A minibinder against an arthropod metalloendopeptidase

The surface this binder covers on an arthropod metalloendopeptidase runs from an acidic loop, along an exposed strand edge, to a largely hydrophobic patch formed by two helices. The structures and binding effects described here may be plausible, but all are computed and none is measured.

The target sequence is: MDQFKQHTCYATIGKDDDNPEMVSLGEGCYFPGTIVHELMHTVGFYHEQNRSDRDDYLSINWQNIDASYSEEFKKLRPDENQILTPFDYNSVMLYGPLSFSKDGQSITMAPKHQGFGMKEVYDKPGLTAMDAEAIRLLYKC

The starting binder, 89 residues long, is: MIISMEYGILRLKLNFYIIVDGLKIEIHRKMKGVSKLSGLSREEFIKKYGPFKSEKQKEHAKIVYDAVVSFAEDIRKVAEEAEKKKQQQ

Predicted starting complex, target first:
Amino acid sequence: MDQFKQHTCYATIGKDDDNPEMVSLGEGCYFPGTIVHELMHTVGFYHEQNRSDRDDYLSINWQNIDASYSEEFKKLRPDENQILTPFDYNSVMLYGPLSFSKDGQSITMAPKHQGFGMKEVYDKPGLTAMDAEAIRLLYKC
Amino acid sequence: MIISMEYGILRLKLNFYIIVDGLKIEIHRKMKGVSKLSGLSREEFIKKYGPFKSEKQKEHAKIVYDAVVSFAEDIRKVAEEAEKKKQQQ
Repeated sequence: MDQFKQHTCYATIGKDDDNPEMVSLGEGCYFPGTIVHELMHTVGFYHEQNRSDRDDYLSINWQNIDASYSEEFKKLRPDENQILTPFDYNSVMLYGPLSFSKDGQSITMAPKHQGFGMKEVYDKPGLTAMDAEAIRLLYKC
Repeated sequence: MIISMEYGILRLKLNFYIIVDGLKIEIHRKMKGVSKLSGLSREEFIKKYGPFKSEKQKEHAKIVYDAVVSFAEDIRKVAEEAEKKKQQQ
């Protein structure tokens, strides 16, 4: 689910056509990156920061995370974890550095690798080439 | 949503609901290498789901259309490039 404080942007997670998936967009959701983020959920993808290998790439500042949201940083279960492509700091599925911040200013996630920055989802233009490749691999195209 | 290649042609089956400021828009379309959402141009899409409750909702629907088309096109591009590479091997 999208981490916006309003929780007005969310989607069901699916990769099956038996039942239609849902994207819900309310106030504050109408940026290309935000919408594409939700669409990527509908094809079966979870957040990049929850990958089982995320700790090789991200420093999690637990002390800066709002205590009510600590579960949002839990690593995916093996049956949810889809490591099809290398970790992508620009992925539309990676949340920004202030995500779930206890005060909105303290950094909760930072890249471990020099030369990389992190953007908020709403500042991203859409799928990266790596995001699209992951989708292709999931669907065996 | 279903994404597959059939005889070298990308097939997208878009089957989901988008709720835009409370308006439910159903997407039920197979796309074979086309950039139009459900076979509709942007203007045709807006006419189909209008009239909107406000100019704001209408503008939001346009942004959604563009994002869904862009999403499908980005997937198509990567899948078609990979198919070309398989056929060259």

The binder's second strand pairs with the target's strand through backbone hydrogen bonds to E21, V23 and L25, and binder D21 hydrogen bonds to target Y30 just beyond it. The binder's second helix runs from that tyrosine across target I35 and L39 to target R136, while its N-terminal strand lies near target Y139.

The first mutant changes K to P at position 24, I to F at position 27, K to E at position 58 and V to E at position 78, and is expected to improve binding. Only position 78 makes steady contact with the target. Its valine packs against target A132, E133 and R136; glutamate keeps that packing and adds a salt bridge to R136. This charge pairing is the likeliest explanation, although the other changes could contribute through the binder's fold. All four carry forward in what is now the current lead.

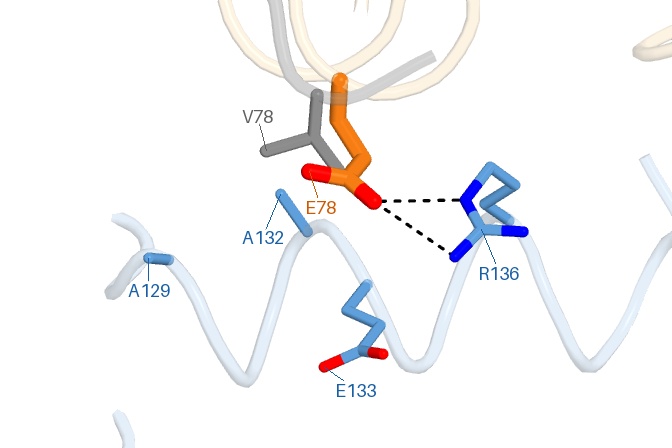
V to E at binder position 78, with the old side chain gray, the new one orange and target A129, A132, E133 and R136 blue. These views use one predicted model apiece and draw its polar contacts as dashes; some don't hold up in repeat predictions, and the text doesn't count them.

With I to Y at position 19 and K to L at position 56, predicted binding is about level with the current lead. The strand's hydrogen bonds from position 19 to target V23 and L25 use the backbone and survive the swap, and tyrosine adds packing on target M22. Leucine gives up the lysine's salt bridge to target E27. The effects may cancel, or both may be small. Neither change is kept.

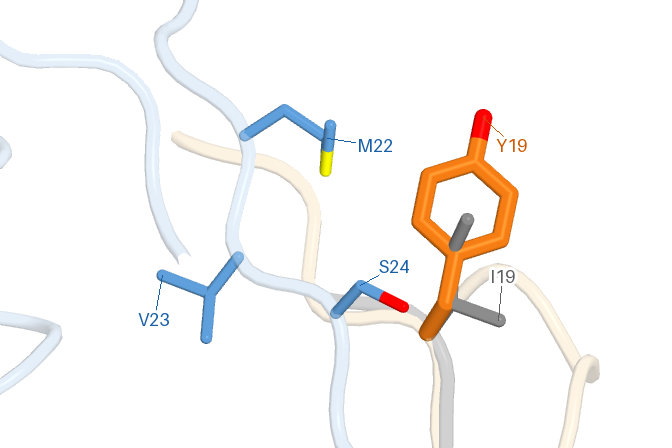
I to Y at binder position 19, beside target M22, V23 and S24.

Compared with the current lead, L to F at position 10, Y to Q at position 17, I to L at position 18 and E to D at position 78 are predicted to reduce affinity. Phenylalanine gains packing on target C141, and glutamine preserves the strand pairing. However, L18 holds target V23 but loses L25, and the shorter D78 keeps the salt bridge but loses packing on target E133. Those losses may outweigh the gain, and the mutant is dropped.

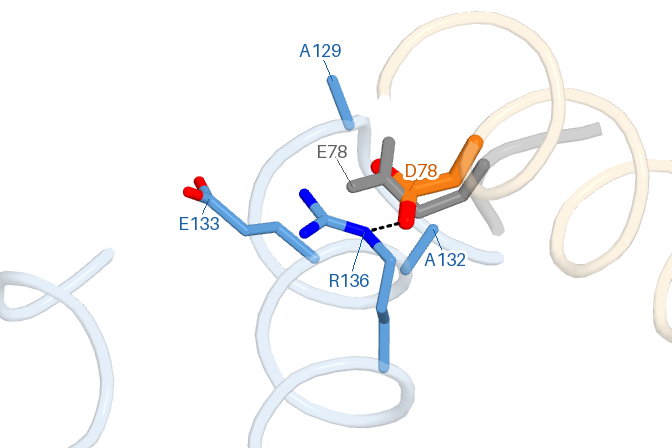
E to D at binder position 78, with target A129, A132, E133 and R136.

Changing F to Q at position 71 and E to S at position 78 is expected to weaken binding. The phenylalanine ring spans target V36, L39, M40, V43, L127 and I135, whereas polar glutamine reaches only L39 and L127. Serine trades the salt bridge to target R136 for a hydrogen bond, and the binder shifts on the target. Either change could be responsible, and neither is retained.

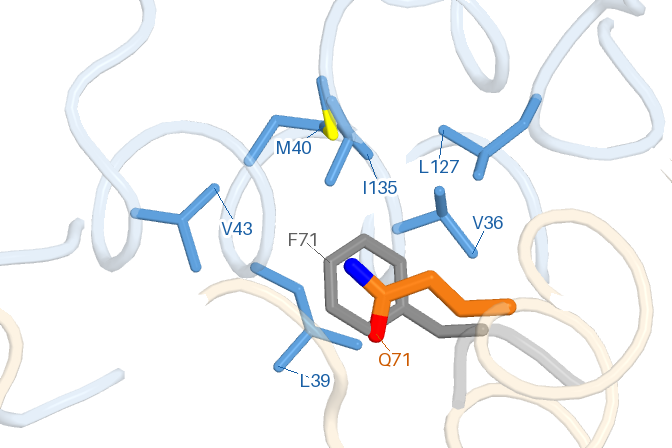
F to Q at binder position 71, among target V36, L39, M40, V43, L127 and I135.

For F to A at position 16 with A to K at position 79, the prediction is a step back from the current lead. Binder F16 rests on target L39, while alanine touches target E21 instead. Lysine picks up target C141 but brings positive charge to a position near target R136. Uncovering the hydrophobic L39 is a plausible cost, though the two changes cannot be separated. The lead stands.

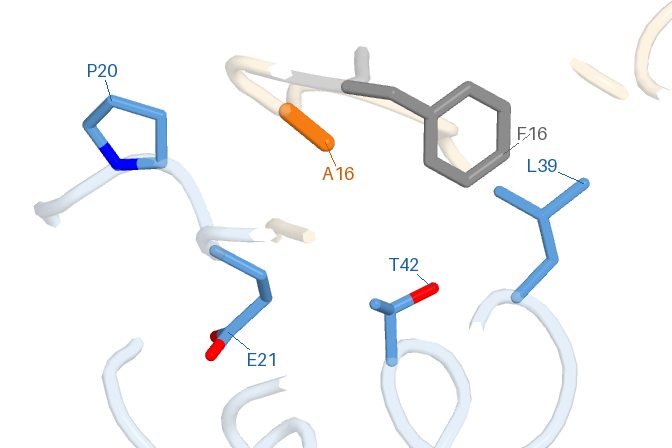
F to A at binder position 16, near target P20, E21, L39 and T42.

Together, L to P at position 10, K to R at position 56, V to I at position 68 and F to L at position 71 are predicted to lower affinity. The first three hardly alter their own contacts, although proline may disturb its strand. L71 retains target L39 and L127 but loses V36, M40, V43 and I135. This suggests that the patch needs the reach of a ring as well as hydrophobicity. The mutant is set aside.

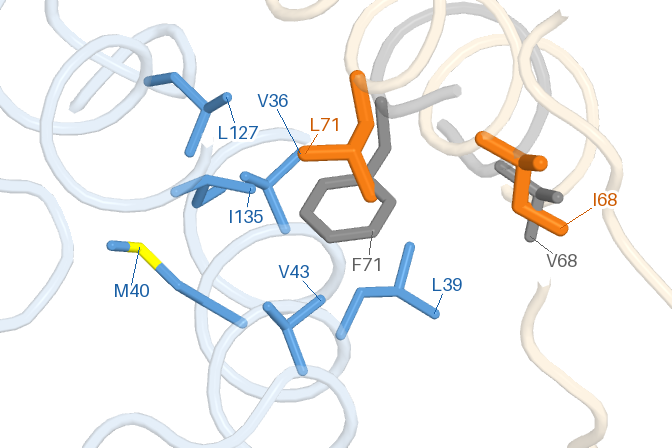
F to L at binder position 71 and V to I at position 68, with target L39, M40, V43, L127 and I135.

Changing F to L at position 16 and R to E at position 29 is expected to strengthen binding. Leucine keeps the contact with target L39 and adds T42, so a branched aliphatic side chain may fit here better than a flat ring. Binder M1 also gains a backbone hydrogen bond to target D17 and packing on T42, and binder K13 forms a salt bridge with target D18. Position 29 has no steady contact before or after, but an indirect contribution remains possible. Both changes join the current lead.

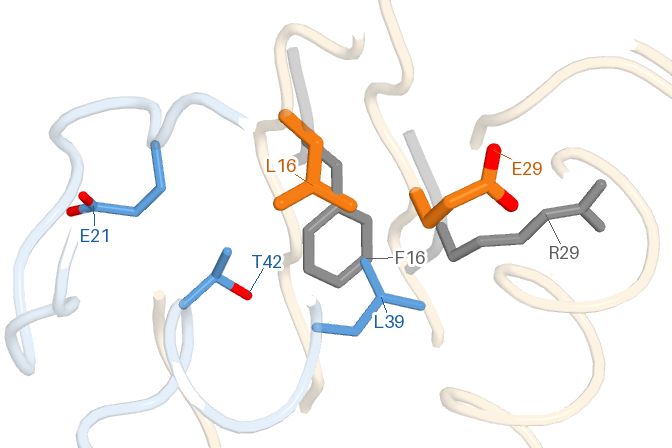
F to L at binder position 16 and R to E at position 29, with target E21, L39 and T42.

The mutant with I to W at position 3, L to R at position 16, V to I at position 20 and D to E at position 74 falls far behind the current lead in predicted binding. W3 and I20 keep their respective partners, target Y139 and Y30, and E74 packs on target L127. Arginine hydrogen bonds to target T42 but abandons L39, and binder M1 loses target D17, E21 and T42. A charged group at a spot that seems to prefer a hydrophobe is the main suspect. Nothing is kept.

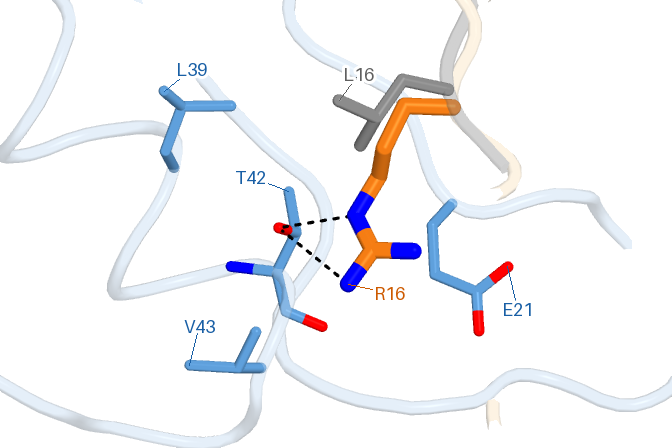
L to R at binder position 16, beside target E21, L39, T42 and V43.

Against the current lead, M to I at position 5, I to L at position 18, E to D at position 78 and A to E at position 79 are predicted to reduce affinity. I5 loses the methionine's contact with target C141. L18 loses target V23 and only grazes L25, and D78 again lets go of target E133. E79 forms no salt bridge with nearby target R136. Thinner packing in several places probably explains the result, and the lead is unchanged.

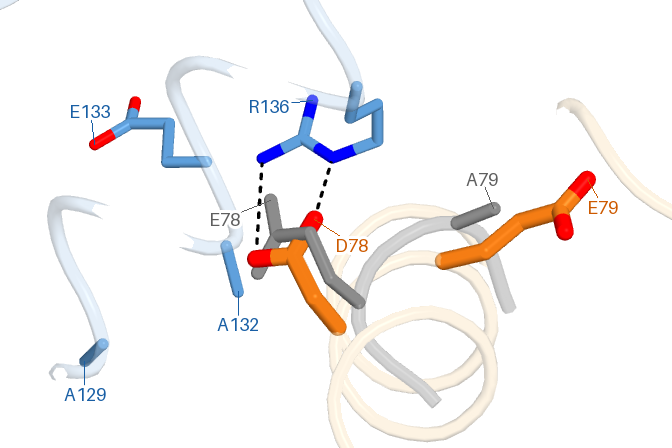
E to D at binder position 78 and A to E at position 79, with target A129, A132, E133 and R136.

Changing M to N at position 1, I to H at position 2, I to L at position 18 and F to M at position 71 is expected to weaken binding. Asparagine loses the backbone hydrogen bonds to target K15 and D17 and the packing on E21, T42 and V43, although H2 now reaches V43 and Y139. L18 again loses target L25. M71 gains target V36 but gives up M40, V43 and I135, and the salt bridge from binder E78 disappears. With so many losses no single cause emerges, and the mutant is discarded.

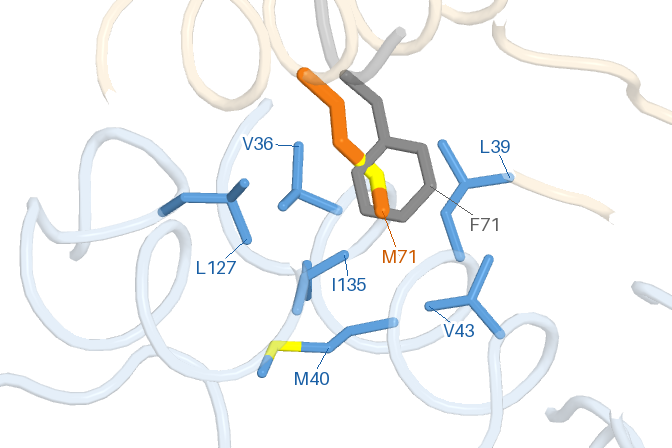
F to M at binder position 71, among target V36, L39, M40, V43, L127 and I135.

With K to L at position 13, V to E at position 20, D to Y at position 21 and A to D at position 82, predicted binding drops far below the current lead. D82 gains a salt bridge to target R136, but L13 loses the one to target D18. Positions 20 and 21 both leave target Y30, the backbone bond to target L25 goes, and the binder shifts. Releasing this end of the paired strand probably does much of the damage. The lead stays.

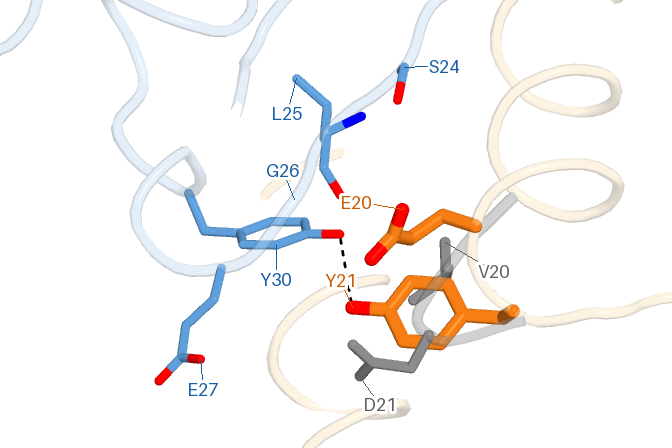
D to Y at binder position 21 and V to E at position 20, near target L25, E27 and Y30, with the old binder laid onto the new pose.

Changing Y to D at position 7 and Y to N at position 49 is predicted to leave affinity about where it is. Neither position has steady contact with the target, before or after, which probably explains why such different side chains are tolerated. They are not carried forward.

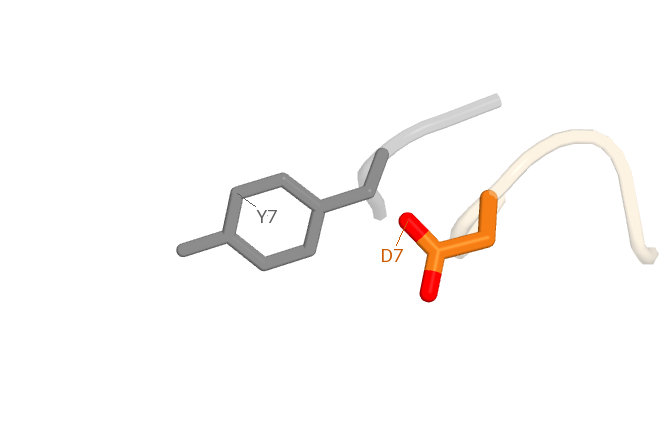
Y to D at binder position 7, with no target residue close enough to draw.

Changing S to T at position 4 and S to N at position 35 is expected to weaken binding. Either residue at position 4 only brushes target C141, and position 35 makes no steady contact. Binder M1 loses target D17, E21 and T42, but the changed residues' own contacts do not explain the outcome. Both serines stay.

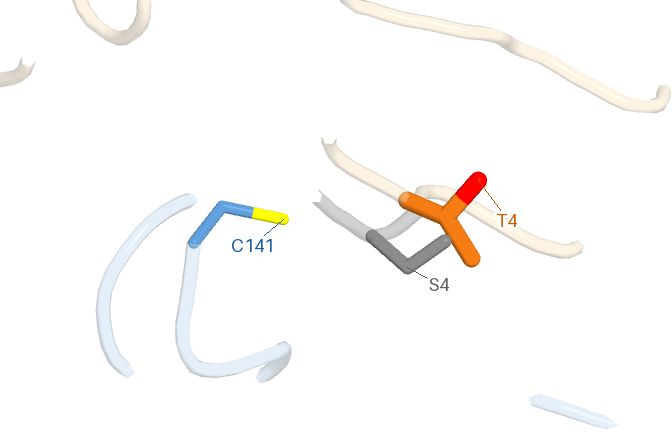
S to T at binder position 4, near target C141.

Pairing S to T at position 4 with Y to N at position 49 also gives a predicted regression from the current lead, and is not adopted. Contacts at both positions are unchanged, while binder M1 loses target E21 and T42. Since N49 was tolerated earlier, suspicion falls on threonine, whose extra methyl group may subtly reposition the N-terminal strand.

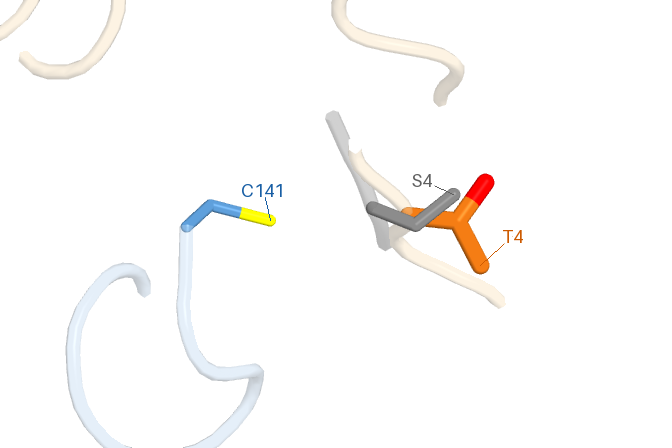
S to T at binder position 4 in this mutant, beside target C141.

Relative to the current lead, K to E at position 13 and L to S at position 14 are predicted to reduce affinity. Glutamate removes the salt bridge to target D18 and sets a negative charge near an acidic loop. Serine swaps a glancing contact with target V43 for equally faint ones with D18 and N19, and binder N15 loses target P20. Charge mismatch is a reasonable explanation, though losing the leucine may also loosen the fold. Neither is kept.

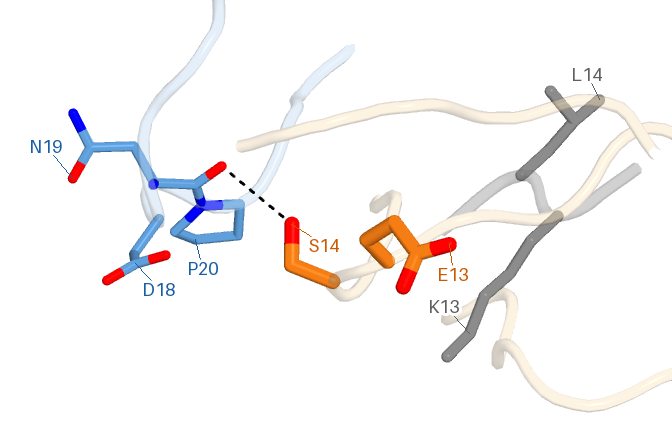
L to S at binder position 14 and K to E at position 13, near target D18, N19 and P20, with the old binder laid onto the new pose.

Changing M to Y at position 5 and S to P at position 38 is expected to weaken binding. Methionine packs on target C141, whereas tyrosine only skims R136, K140 and C141, and binder M1 again loses its hold on target D17, E21 and T42. The rigid ring may fit poorly, or proline, which has no steady target contact, may strain its own strand. The lead is retained.

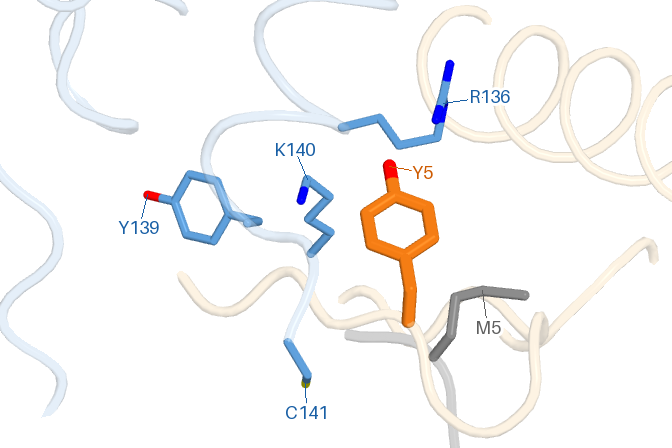
M to Y at binder position 5, near target R136, Y139, K140 and C141.

The best design overall combines the first and seventh mutants, and so carries L16, P24, F27, E29, E58 and E78. It is predicted to bind better than the starting design, with a confidently modelled interface.

Its sequence is: MIISMEYGILRLKLNLYIIVDGLPIEFHEKMKGVSKLSGLSREEFIKKYGPFKSEKQEEHAKIVYDAVVSFAEDIRKEAEEAEKKKQQQ

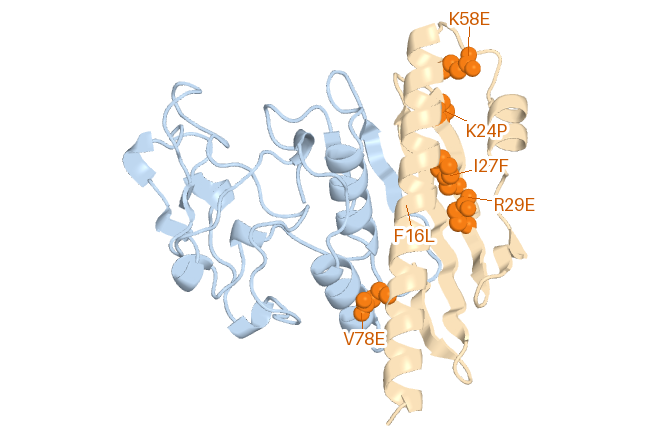
The final complex, with the target pale blue, the binder pale orange and the side chains that differ from the start as orange spheres.

For this target, the predictions favor a binder strand paired with target E21, V23 and L25, with isoleucine at binder position 18 and with V20 and D21 holding target Y30. They favor phenylalanine at position 71 to span the hydrophobic patch, and a medium-sized hydrophobe such as leucine at position 16 against target L39 and T42. At the edges they favor complementary charge, with glutamate at position 78 for target R136 and lysine at position 13 for target D18. The N-terminal strand fares best with M1, S4 and M5 left in place.

Most of these preferences are inferred from changes made in groups. With that caution, the predictions argue against non-aromatic replacements at position 71, alanine or arginine at 16, leucine at 18, shorter side chains at 78, loss of the positive charge at 13, and changes that pull positions 20 and 21 away from target Y30.